# Mutating an antibody Fv against an HD domain protein

The target is an HD domain protein from unclassified Caudoviricetes.

Target sequence: MDQVLKAQMVAQFYHGDQKHGGYPYEYHLEMVVKKVEDLYPESPKLKLLQQVAWLHDVVEDTDIDPQFLLEEFGAEVTNAVMVVSKIEGEDLYDYYDRVATNKLAFKVKVADTLSNLEQSCKESMTKRIFKYTNQIQELYGRK

Starting Fv, numbered sequentially along each chain: VH: EVQLVESGGGLVQPGGSLRLSCAASGLTISKYSMRWVRQAPGKGLEWVSLINSKGLISYADSVKGRFIISRHNSKNILYLQMNSLRAEDTAVYFCARHGRLDSRFVWGQGTAVTVSA VL: DIQLTQSPSFLSASVGDRVTITCRASQGFGYLHAWYQQKPGRAPKLLIYALSKLQSGVPSRFSGSGSGTVFTLTISSLQPEDFATYYCQQAFSYTGTFGQGTKLEIK

Here is the predicted structure of the unmutated complex.
């Protein structure tokens, strides 16, 4: 089975009917995947980035077993998904420090943040614009 | 505040059956991974069974085929049906909710099960 | 499944000592590692979660660290109330397996 398609199917199953700004959550995930493709078209790890992008919130938002991710997608994808998953109540600076330790996680988090920033601009949501602008600065400030 | 209260433990003969209950408040058990963990006298903690929010169930090899985890969603109660009990099943049984990303368990006080002739 | 081995199994120390308990995992997935304290007849109490995060209400003399497959719990200045058994736990897989425990006795 194509691993990117498998990642999409697993994410769709676990997120279920979850919404993101009134749309199915898979719409947000598609936008992040497209942003990964736009930002990193020459990456030799593009297929891994696409898998991480599909799966990047599945541990954070669902009760998926990380062992299942390891068995189906391997250590590199799974480690990136775990790194990019924010712990409830975690200090944001600690989170950004952790994300910066993994190249796949960092790149996907940048794509996620840019996708959310773009959507926030389209909706004129000023507080969210400030949030995602700051998030980009914090991420790149660590590289 | 999340609270978990176990009940149904007691003394039972080998080969007998017992059903443990875990009443939850402050959380909806069907939205989380819920678990049973046990501790034999003088021993460490041993995972027994879980049921996740999607209804996927898993058992430790030592209880597979004998124990049945289930839940009653409207009553917000987790169950462990224990059949064909053996002396090595003697333990305090804890109900727990596993935190998805913080590796924390929310624990009950436990209910004691003694399997003795 | 991920297997956890704690060392030492038993530890005797004096009040004021610095003690370190080590947990080795058969596979390393870092930050989803926790430490629990359990006193006789009581449920386990969470001390450290997500490798190094101190649970609310836990004294700062407790700390966690580690990387790869090796994780440590440190008590910087042992107090009389720290007499207990300590367990490490991996929260990576559904099983959430525990180490065999380290019994800490105060001299």
């Amino acid at each position: 089975m194509d691993q990117v398609l498998k990642a999409q199917m697993v994410a769709q199953f676990y997120h279920g009917d979850q919404k993101h700004g009134g749309y199915p959550y898979e719409y947000h995930l598609e936008m992040v995947v497209k942003k990964v493709e736009d930002l990193y078209p020459e990456s030799p790890k593009l297929k891994l980035l696409q898998q991480v992008a599909w799966l990047h919130d599945v541990v954070e938002d669902t009760d998926i077993d990380p062992q299942f991710l390891l068995e189906e997608f391997g250590a590199e994808v799974t480690n990136a998904v775990m790194v990019v998953s924010k712990i409830e109540g975690e200090d944001l600076y600690d989170y950004y420090d952790r994300v910066a330790t993994n190249k796949l996680a960092f790149k996907v988090k940048v794509a996620d943040t840019l996708s959310n920033l773009e959507q926030s601009c389209k909706e004129s949501m000023t507080k969210r614009i400030f949030k995602y602008t700051n998030q980009i600065q914090e991420l790149y400030g660590r590289k | 505040e999340v609270q978990l209260v176990e009940s149904g433990g007691g003394l039972v003969q080998p080969g007998g059956s017992l059903r443990l209950s875990c009443a939850a408040s402050g959380l909806t058990i069907s939205k989380y991974s819920m678990r049973w963990v046990r501790q034999a006298p003088g021993k460490g903690l041993e995972w027994v069974s879980l049921i996740n929010s999607k209804g996927l169930i898993s058992y430790a090899d030592s209880v597979k085929g004998r124990f049945i985890i289930s839940r009653h969603n409207s009553k917000n109660i987790l169950y462990l049906q224990m059949n064909s009990l053996r002396a090595e099943d003697t333990a305090v049984y804890f109900c727990a909710r596993h935190g998805r990303l913080d590796s924390r368990f929310v624990w009950g006080q436990g209910t004691a099960v003694t399997v003795s002739a | 499944d991920i297997q956890l081995t704690q060392s030492p199994s038993f530890l005797s120390a004096s009040v004021g000592d610095r003690v370190t308990i080590t947990c080795r995992a058969s596979q390393g997935f870092g930050y989803l590692h926790a430490w629990y304290q359990q006193k006789p007849g009581r449920a386990p109490k969470l001390l450290i979660y997500a490798l190094s995060k101190l649970q609310s209400g836990v004294p700062s003399r407790f700390s966690g660290s580690g990387s790869g497959t090796v994780f440590t719990l440190t008590i910087s200045s042992l107090q009389p109330e720290d007499f207990a058994t300590y367990y490490c736990q991996q929260a990576f897989s559904y099983t959430g397996t525990f180490g065999q425990g380290t019994k800490l006795e105060i001299k």

All structures, and all judgments of whether a mutation helps or harms binding, are computed rather than measured.

## 1. Heavy-chain K54I and R100K, light-chain F92Q

Heavy-chain Lys54 touches target Phe13 and Tyr14, and heavy-chain Arg100 touches target Asp61 and Thr62. Light-chain Phe92 lies against target Pro66, Gln67, Leu70, Thr78 and Met82.

Relative to the starting design, these mutations weaken the predicted interaction. The mutant cannot be placed reliably on the target, so its contacts are unknown. Polar glutamine may suit the largely nonpolar patch less well than phenylalanine. The starting design remains the current lead.

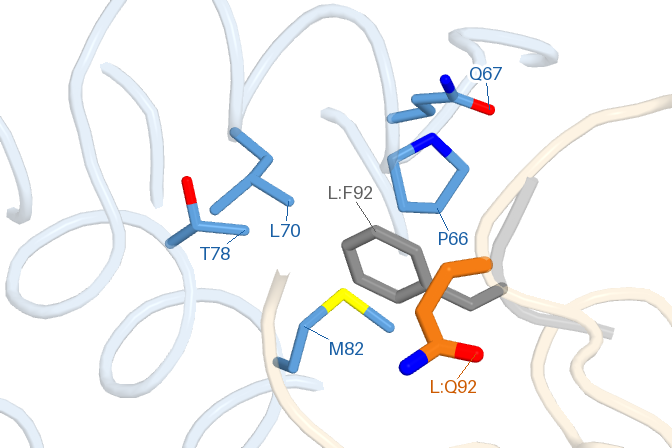
Light-chain F92Q, with the old side chain gray, the new one orange, and target Pro66, Gln67, Leu70, Thr78 and Met82 blue. Each close-up shows one of several predicted models, with close polar atoms joined by dashes; the text counts only contacts that most of the models share.

## 2. Light-chain H33L

Light-chain His33, in CDR-L1, makes no lasting contact with the target.

The predicted outcome is an improvement, and this mutant becomes the current lead. Leucine makes no lasting contact either. Light-chain Phe92 gains a backbone hydrogen bond with target Gln67, while some contacts with target Tyr14, Asp63 and Arg98 disappear. The benefit is probably indirect, perhaps through better packing beneath the loops.

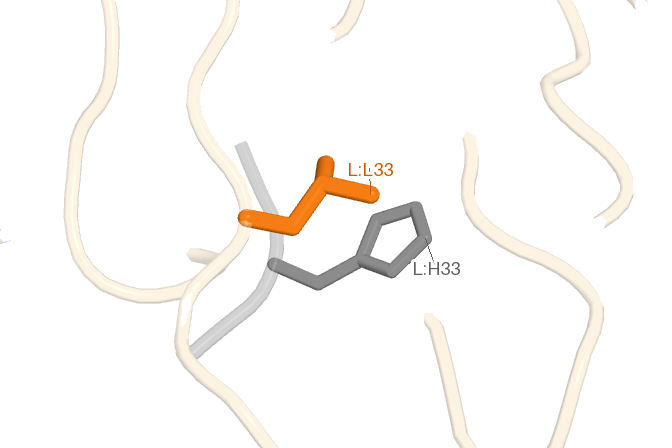
Light-chain H33L, with no target residue near enough to draw.

## 3. Heavy-chain S33P and D102N, light-chain F92V

Heavy-chain Ser33 hydrogen-bonds to target Asp63, and heavy-chain Asp102 sits near the similarly charged target Glu88. Light-chain Phe92 covers target Pro66, Gln67 and Leu70.

This mutant is expected to bind far less avidly than the current lead and is dropped. No dependable complex emerges. Proline lacks serine's hydroxyl and valine has a short reach, which may outweigh any relief of charge repulsion.

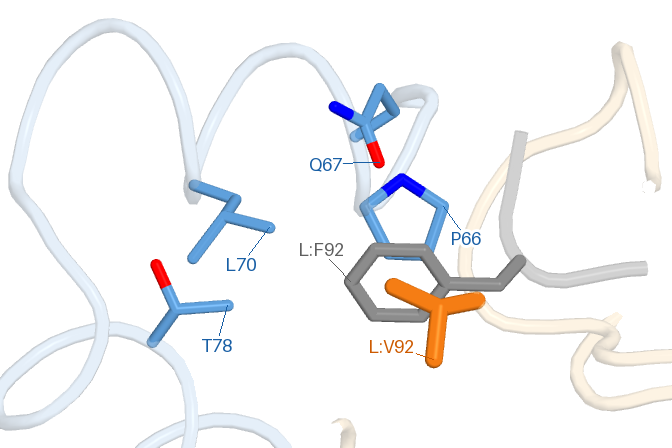
Light-chain F92V beside target Pro66, Gln67, Leu70 and Thr78.

## 4. Heavy-chain S33R, light-chain A50V and F92I

Heavy-chain Ser33 bonds to target Asp63, light-chain Ala50 rests against target Ile87, and light-chain Phe92 meets the target's Pro66 patch.

Predicted binding moves sharply downward, so the current lead stays. The binding geometry is unresolved. Arginine and valine may crowd sites that held small residues, and isoleucine may be a poor substitute for a flat ring.

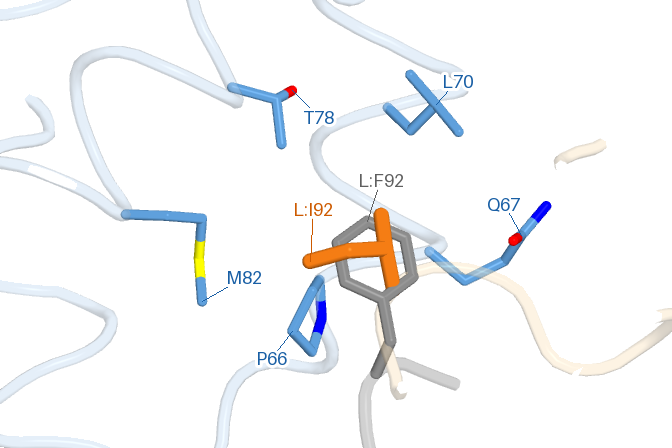
Light-chain F92I beside target Pro66, Gln67, Leu70, Thr78 and Met82.

## 5. Light-chain G30N

Light-chain Gly30, in CDR-L1, has no side chain and no persistent target contact.

The mutation makes the predicted interaction much stronger than the current lead's, and it is carried forward. Asparagine hydrogen-bonds to target Asn79 and leans on Met82 in the same helix. Elsewhere, heavy-chain Arg100 and Ser103 gain hydrogen bonds to target Val59 and Glu88, respectively. A short amide seems well suited to reaching this helix, and may steady the wider interface.

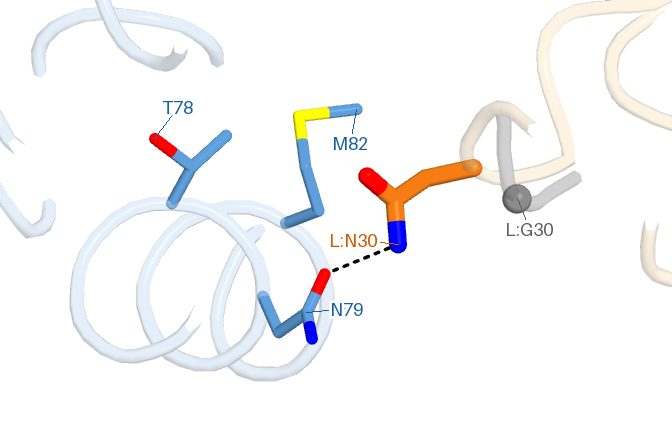
Light-chain G30N beside target Thr78, Asn79 and Met82.

## 6. Heavy-chain S58E

Heavy-chain Ser58, in CDR-H2, does not consistently touch the target.

The computed outcome is a decline, and serine is kept. Glutamate finds no steady partner. Light-chain Leu32 gains contact with target Pro66, but light-chain Tyr94 loses its hydrogen bond to target Asp63 and its packing against Asp65. Added negative charge may be unwelcome near this acidic loop.

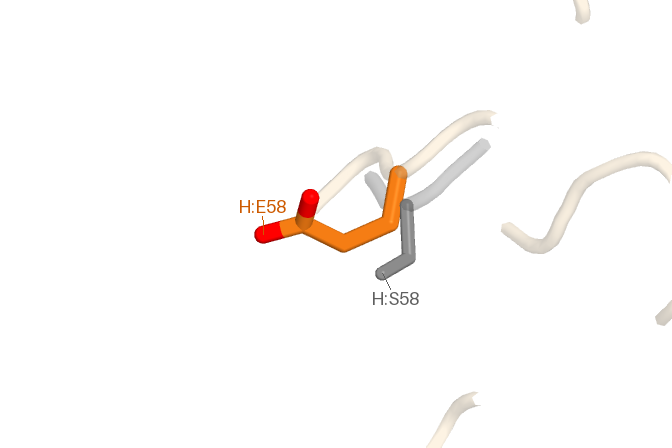
Heavy-chain S58E, with no target residue within drawing range.

## 7. Heavy-chain K54R

Heavy-chain Lys54, in CDR-H2, lies along target Phe13 and Tyr14 and hydrogen-bonds to the Phe13 backbone.

The mutant is predicted to bind far less avidly than the current lead and is set aside. Arginine still touches both aromatic residues, and heavy-chain Asn52 gains contact with target Asp63, but the bond to Phe13 is gone. Since charge is conserved, the likely problem is shape: the broad guanidinium may not fit where lysine's amine does.

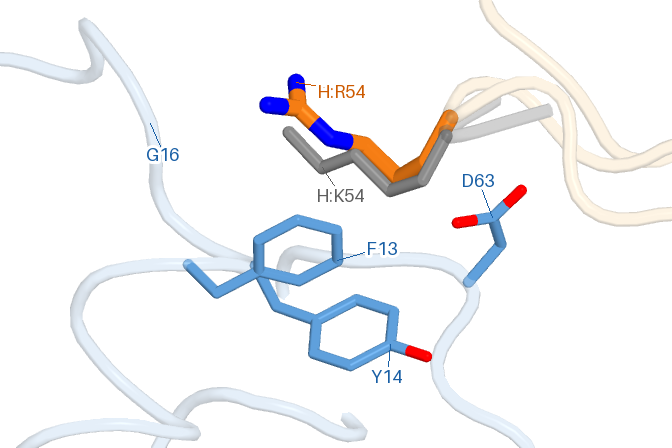
Heavy-chain K54R beside target Phe13, Tyr14, Gly16 and Asp63.

## 8. Heavy-chain D102G, light-chain Y31Q and S93K

Heavy-chain Asp102 touches target Glu88, and light-chain Ser93 touches target Gln67. Light-chain Tyr31 lies against target Met82 and Ile87, hydrogen-bonding to the Met82 backbone.

Predicted binding falls steeply, leaving the current lead in place. With no trustworthy model of the complex, loss of tyrosine's aromatic packing is only one possible cause.

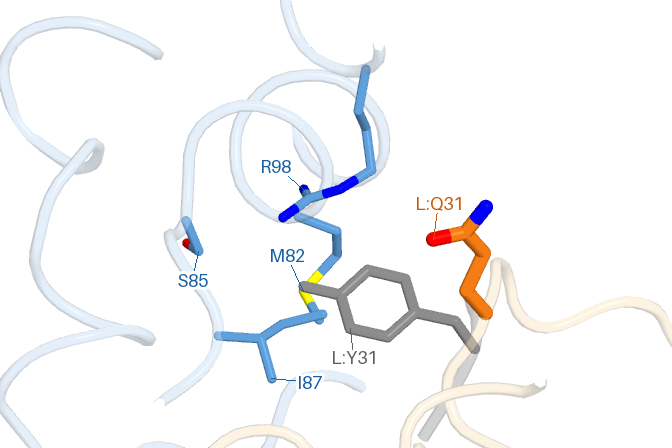
Light-chain Y31Q beside target Met82, Ser85, Ile87 and Arg98.

## 9. Heavy-chain S103Y, light-chain F92V and S93H

Heavy-chain Ser103, in CDR-H3, hydrogen-bonds to target Glu88. Light-chain Phe92 and Ser93, in CDR-L3, meet the target helix around Gln67.

Relative to the current lead, the modelled interaction is much weaker, and the mutant is discarded. Its placement is uncertain. Tyrosine may be too bulky beside Glu88, while valine may leave the helix poorly covered.

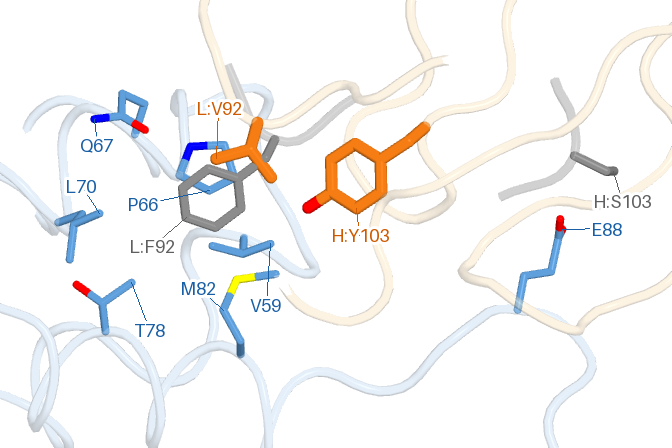
Light-chain F92V and heavy-chain S103Y laid onto the earlier design's pose, with target residues including Pro66, Gln67, Leu70 and Glu88.

## 10. Heavy-chain S103G, light-chain Y31F and F92L

Heavy-chain Ser103 bonds to target Glu88, light-chain Tyr31 bonds to the target Met82 backbone, and light-chain Phe92 covers target Pro66, Gln67 and Leu70.

The predicted outcome is a large decline, so nothing is kept. The Fv shifts, and glycine loses touch with Glu88. The new phenylalanine contacts target Met82, Val83, Ile87 and Arg98 without tyrosine's hydrogen bond, while leucine only grazes the target. Heavy-chain Ser33 and Lys54 also lose hydrogen bonds, suggesting that local losses unseat distant loops.

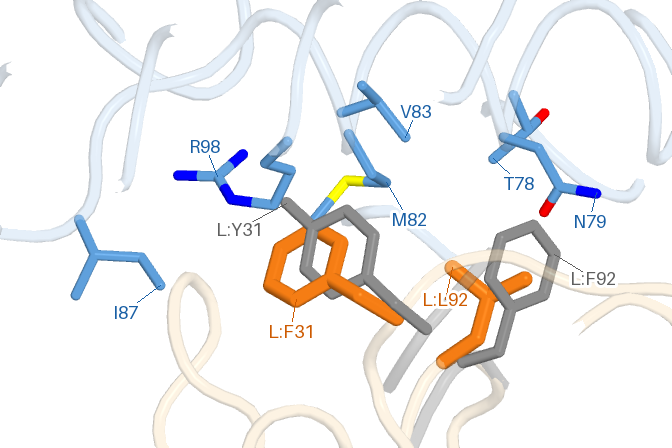
Light-chain Y31F and F92L, with the old binder laid onto the new pose, beside target Thr78, Asn79, Met82, Val83, Ile87 and Arg98.

## 11. Heavy-chain S33D and L101P, light-chain Y31R

Heavy-chain Ser33 bonds to target Asp63. Heavy-chain Leu101 touches target Val59 and Glu60 and shares a backbone hydrogen bond with Glu88. Light-chain Tyr31 meets target Met82 and Ile87.

This mutant is expected to bind much less avidly than the current lead and is rejected. No reliable arrangement is found. Aspartate plausibly repels Asp63, proline may distort CDR-H3, and arginine brings charge to a nonpolar surface.

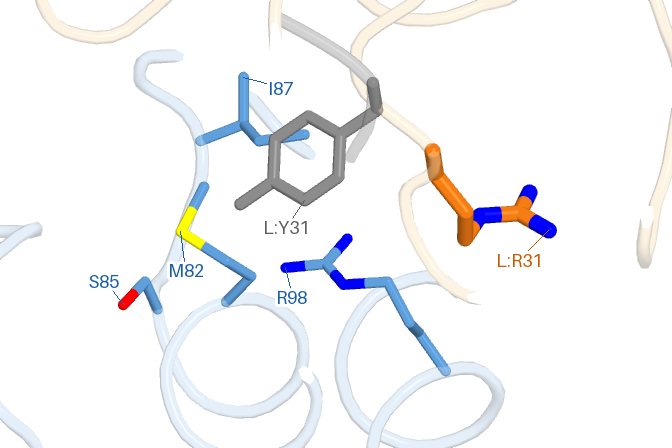
Light-chain Y31R beside target Met82, Ser85, Ile87 and Arg98.

## 12. Heavy-chain S103P and R104K, light-chain A91L

Heavy-chain Ser103 hydrogen-bonds to target Glu88, whereas heavy-chain Arg104 and light-chain Ala91 have no stable target contacts.

Predicted binding moves upward, and this mutant becomes the current lead. Proline rests against Glu88 without serine's hydrogen bonds, lysine remains unengaged, and leucine brushes target Pro66. Light-chain Phe92 regains contact with target Met82. A stiffer CDR-H3 or better-supported CDR-L3 could be responsible, but the contributions cannot be separated.

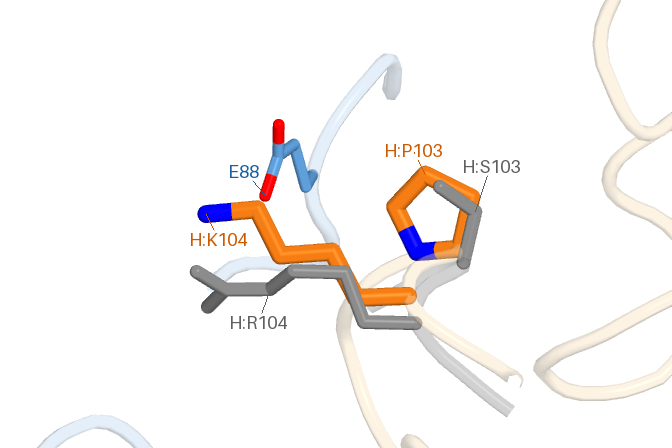
Heavy-chain S103P and R104K with target Glu88.

## 13. Heavy-chain R100K and L101Y, light-chain F92L

Heavy-chain Arg100 hydrogen-bonds to the backbone of target Val59, Thr62 and Ile64. Heavy-chain Leu101 touches target Val59, Glu60 and Ile87, and light-chain Phe92 spans target Pro66, Gln67, Leu70 and Met82.

These mutations make the predicted interaction far weaker, and the current lead stands. The new contacts cannot be established. Lysine probably cannot reproduce arginine's network of bonds, and the other substitutions may disturb packing.

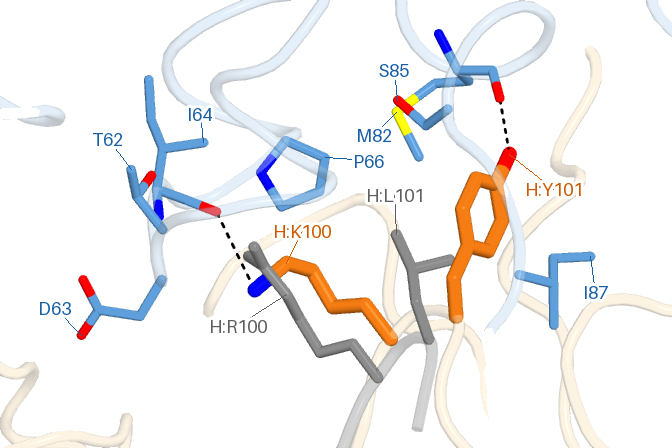
Heavy-chain L101Y and R100K with target residues including Thr62, Asp63, Ile64 and Ile87.

## 14. Heavy-chain L101V, light-chain Y31H and Y94A

Heavy-chain Leu101 bridges target Val59, Glu60 and Ile87. Light-chain Tyr31 bonds to target Met82, while light-chain Tyr94 lies along target Ile64 and bonds to Asp63 and Asp65.

The computed outcome is a large decline from the current lead, and the mutant is dropped. Valine retains Ile87 and the backbone bond to target Glu88 but loses Val59 and Glu60. Histidine preserves packing without the Met82 hydrogen bond, and alanine scarcely reaches Asp65. The smaller side chains apparently fall short of their partners.

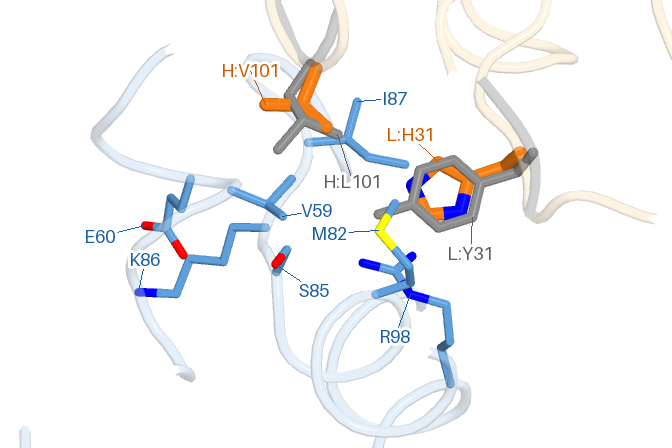
Heavy-chain L101V and light-chain Y31H with target residues including Val59, Glu60, Met82 and Ile87.

## What this target wants from a binder

The best design carries light-chain H33L, G30N and A91L with heavy-chain S103P and R104K. Its interface is confidently modelled, and its predicted binding is far better than the starting design's.

Final sequence: VH: EVQLVESGGGLVQPGGSLRLSCAASGLTISKYSMRWVRQAPGKGLEWVSLINSKGLISYADSVKGRFIISRHNSKNILYLQMNSLRAEDTAVYFCARHGRLDPKFVWGQGTAVTVSA VL: DIQLTQSPSFLSASVGDRVTITCRASQGFNYLLAWYQQKPGRAPKLLIYALSKLQSGVPSRFSGSGSGTVFTLTISSLQPEDFATYYCQQLFSYTGTFGQGTKLEIK

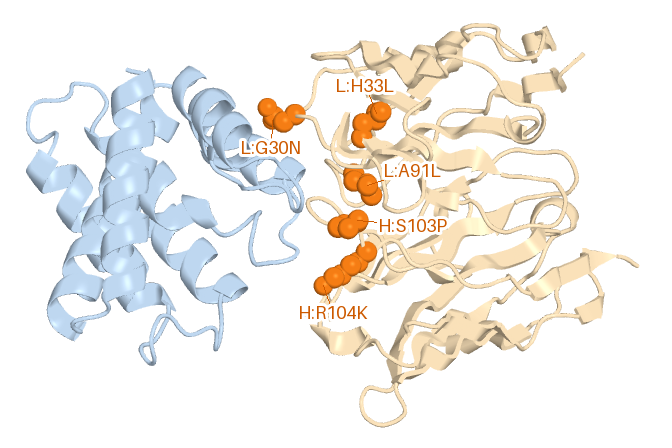
The final complex, with the target pale blue, the binder pale orange and side chains that differ from the start as orange spheres.

In the light chain, the predictions favor an amide at position 30 facing target Asn79, and leucine at 33, away from direct contact. Single mutations support both. They also favor keeping aromatic light-chain Tyr31, Phe92 and Tyr94 against target Met82, the Pro66 patch and the Asp63 loop, respectively, although these were changed only in combinations.

In the heavy chain, the predictions favor lysine over arginine at 54, beside target Phe13. Combined mutations suggest keeping small, polar Ser33 at target Asp63, Arg100 as a donor to that loop's backbone, and aliphatic Leu101 between target Val59 and Ile87. Proline is accommodated at heavy-chain 103.

The changes to avoid, by these predictions, are adding negative charge near the target's acidic loop, shrinking the aromatic contacts, and making seemingly conservative swaps that sacrifice hydrogen bonds to the target's backbone.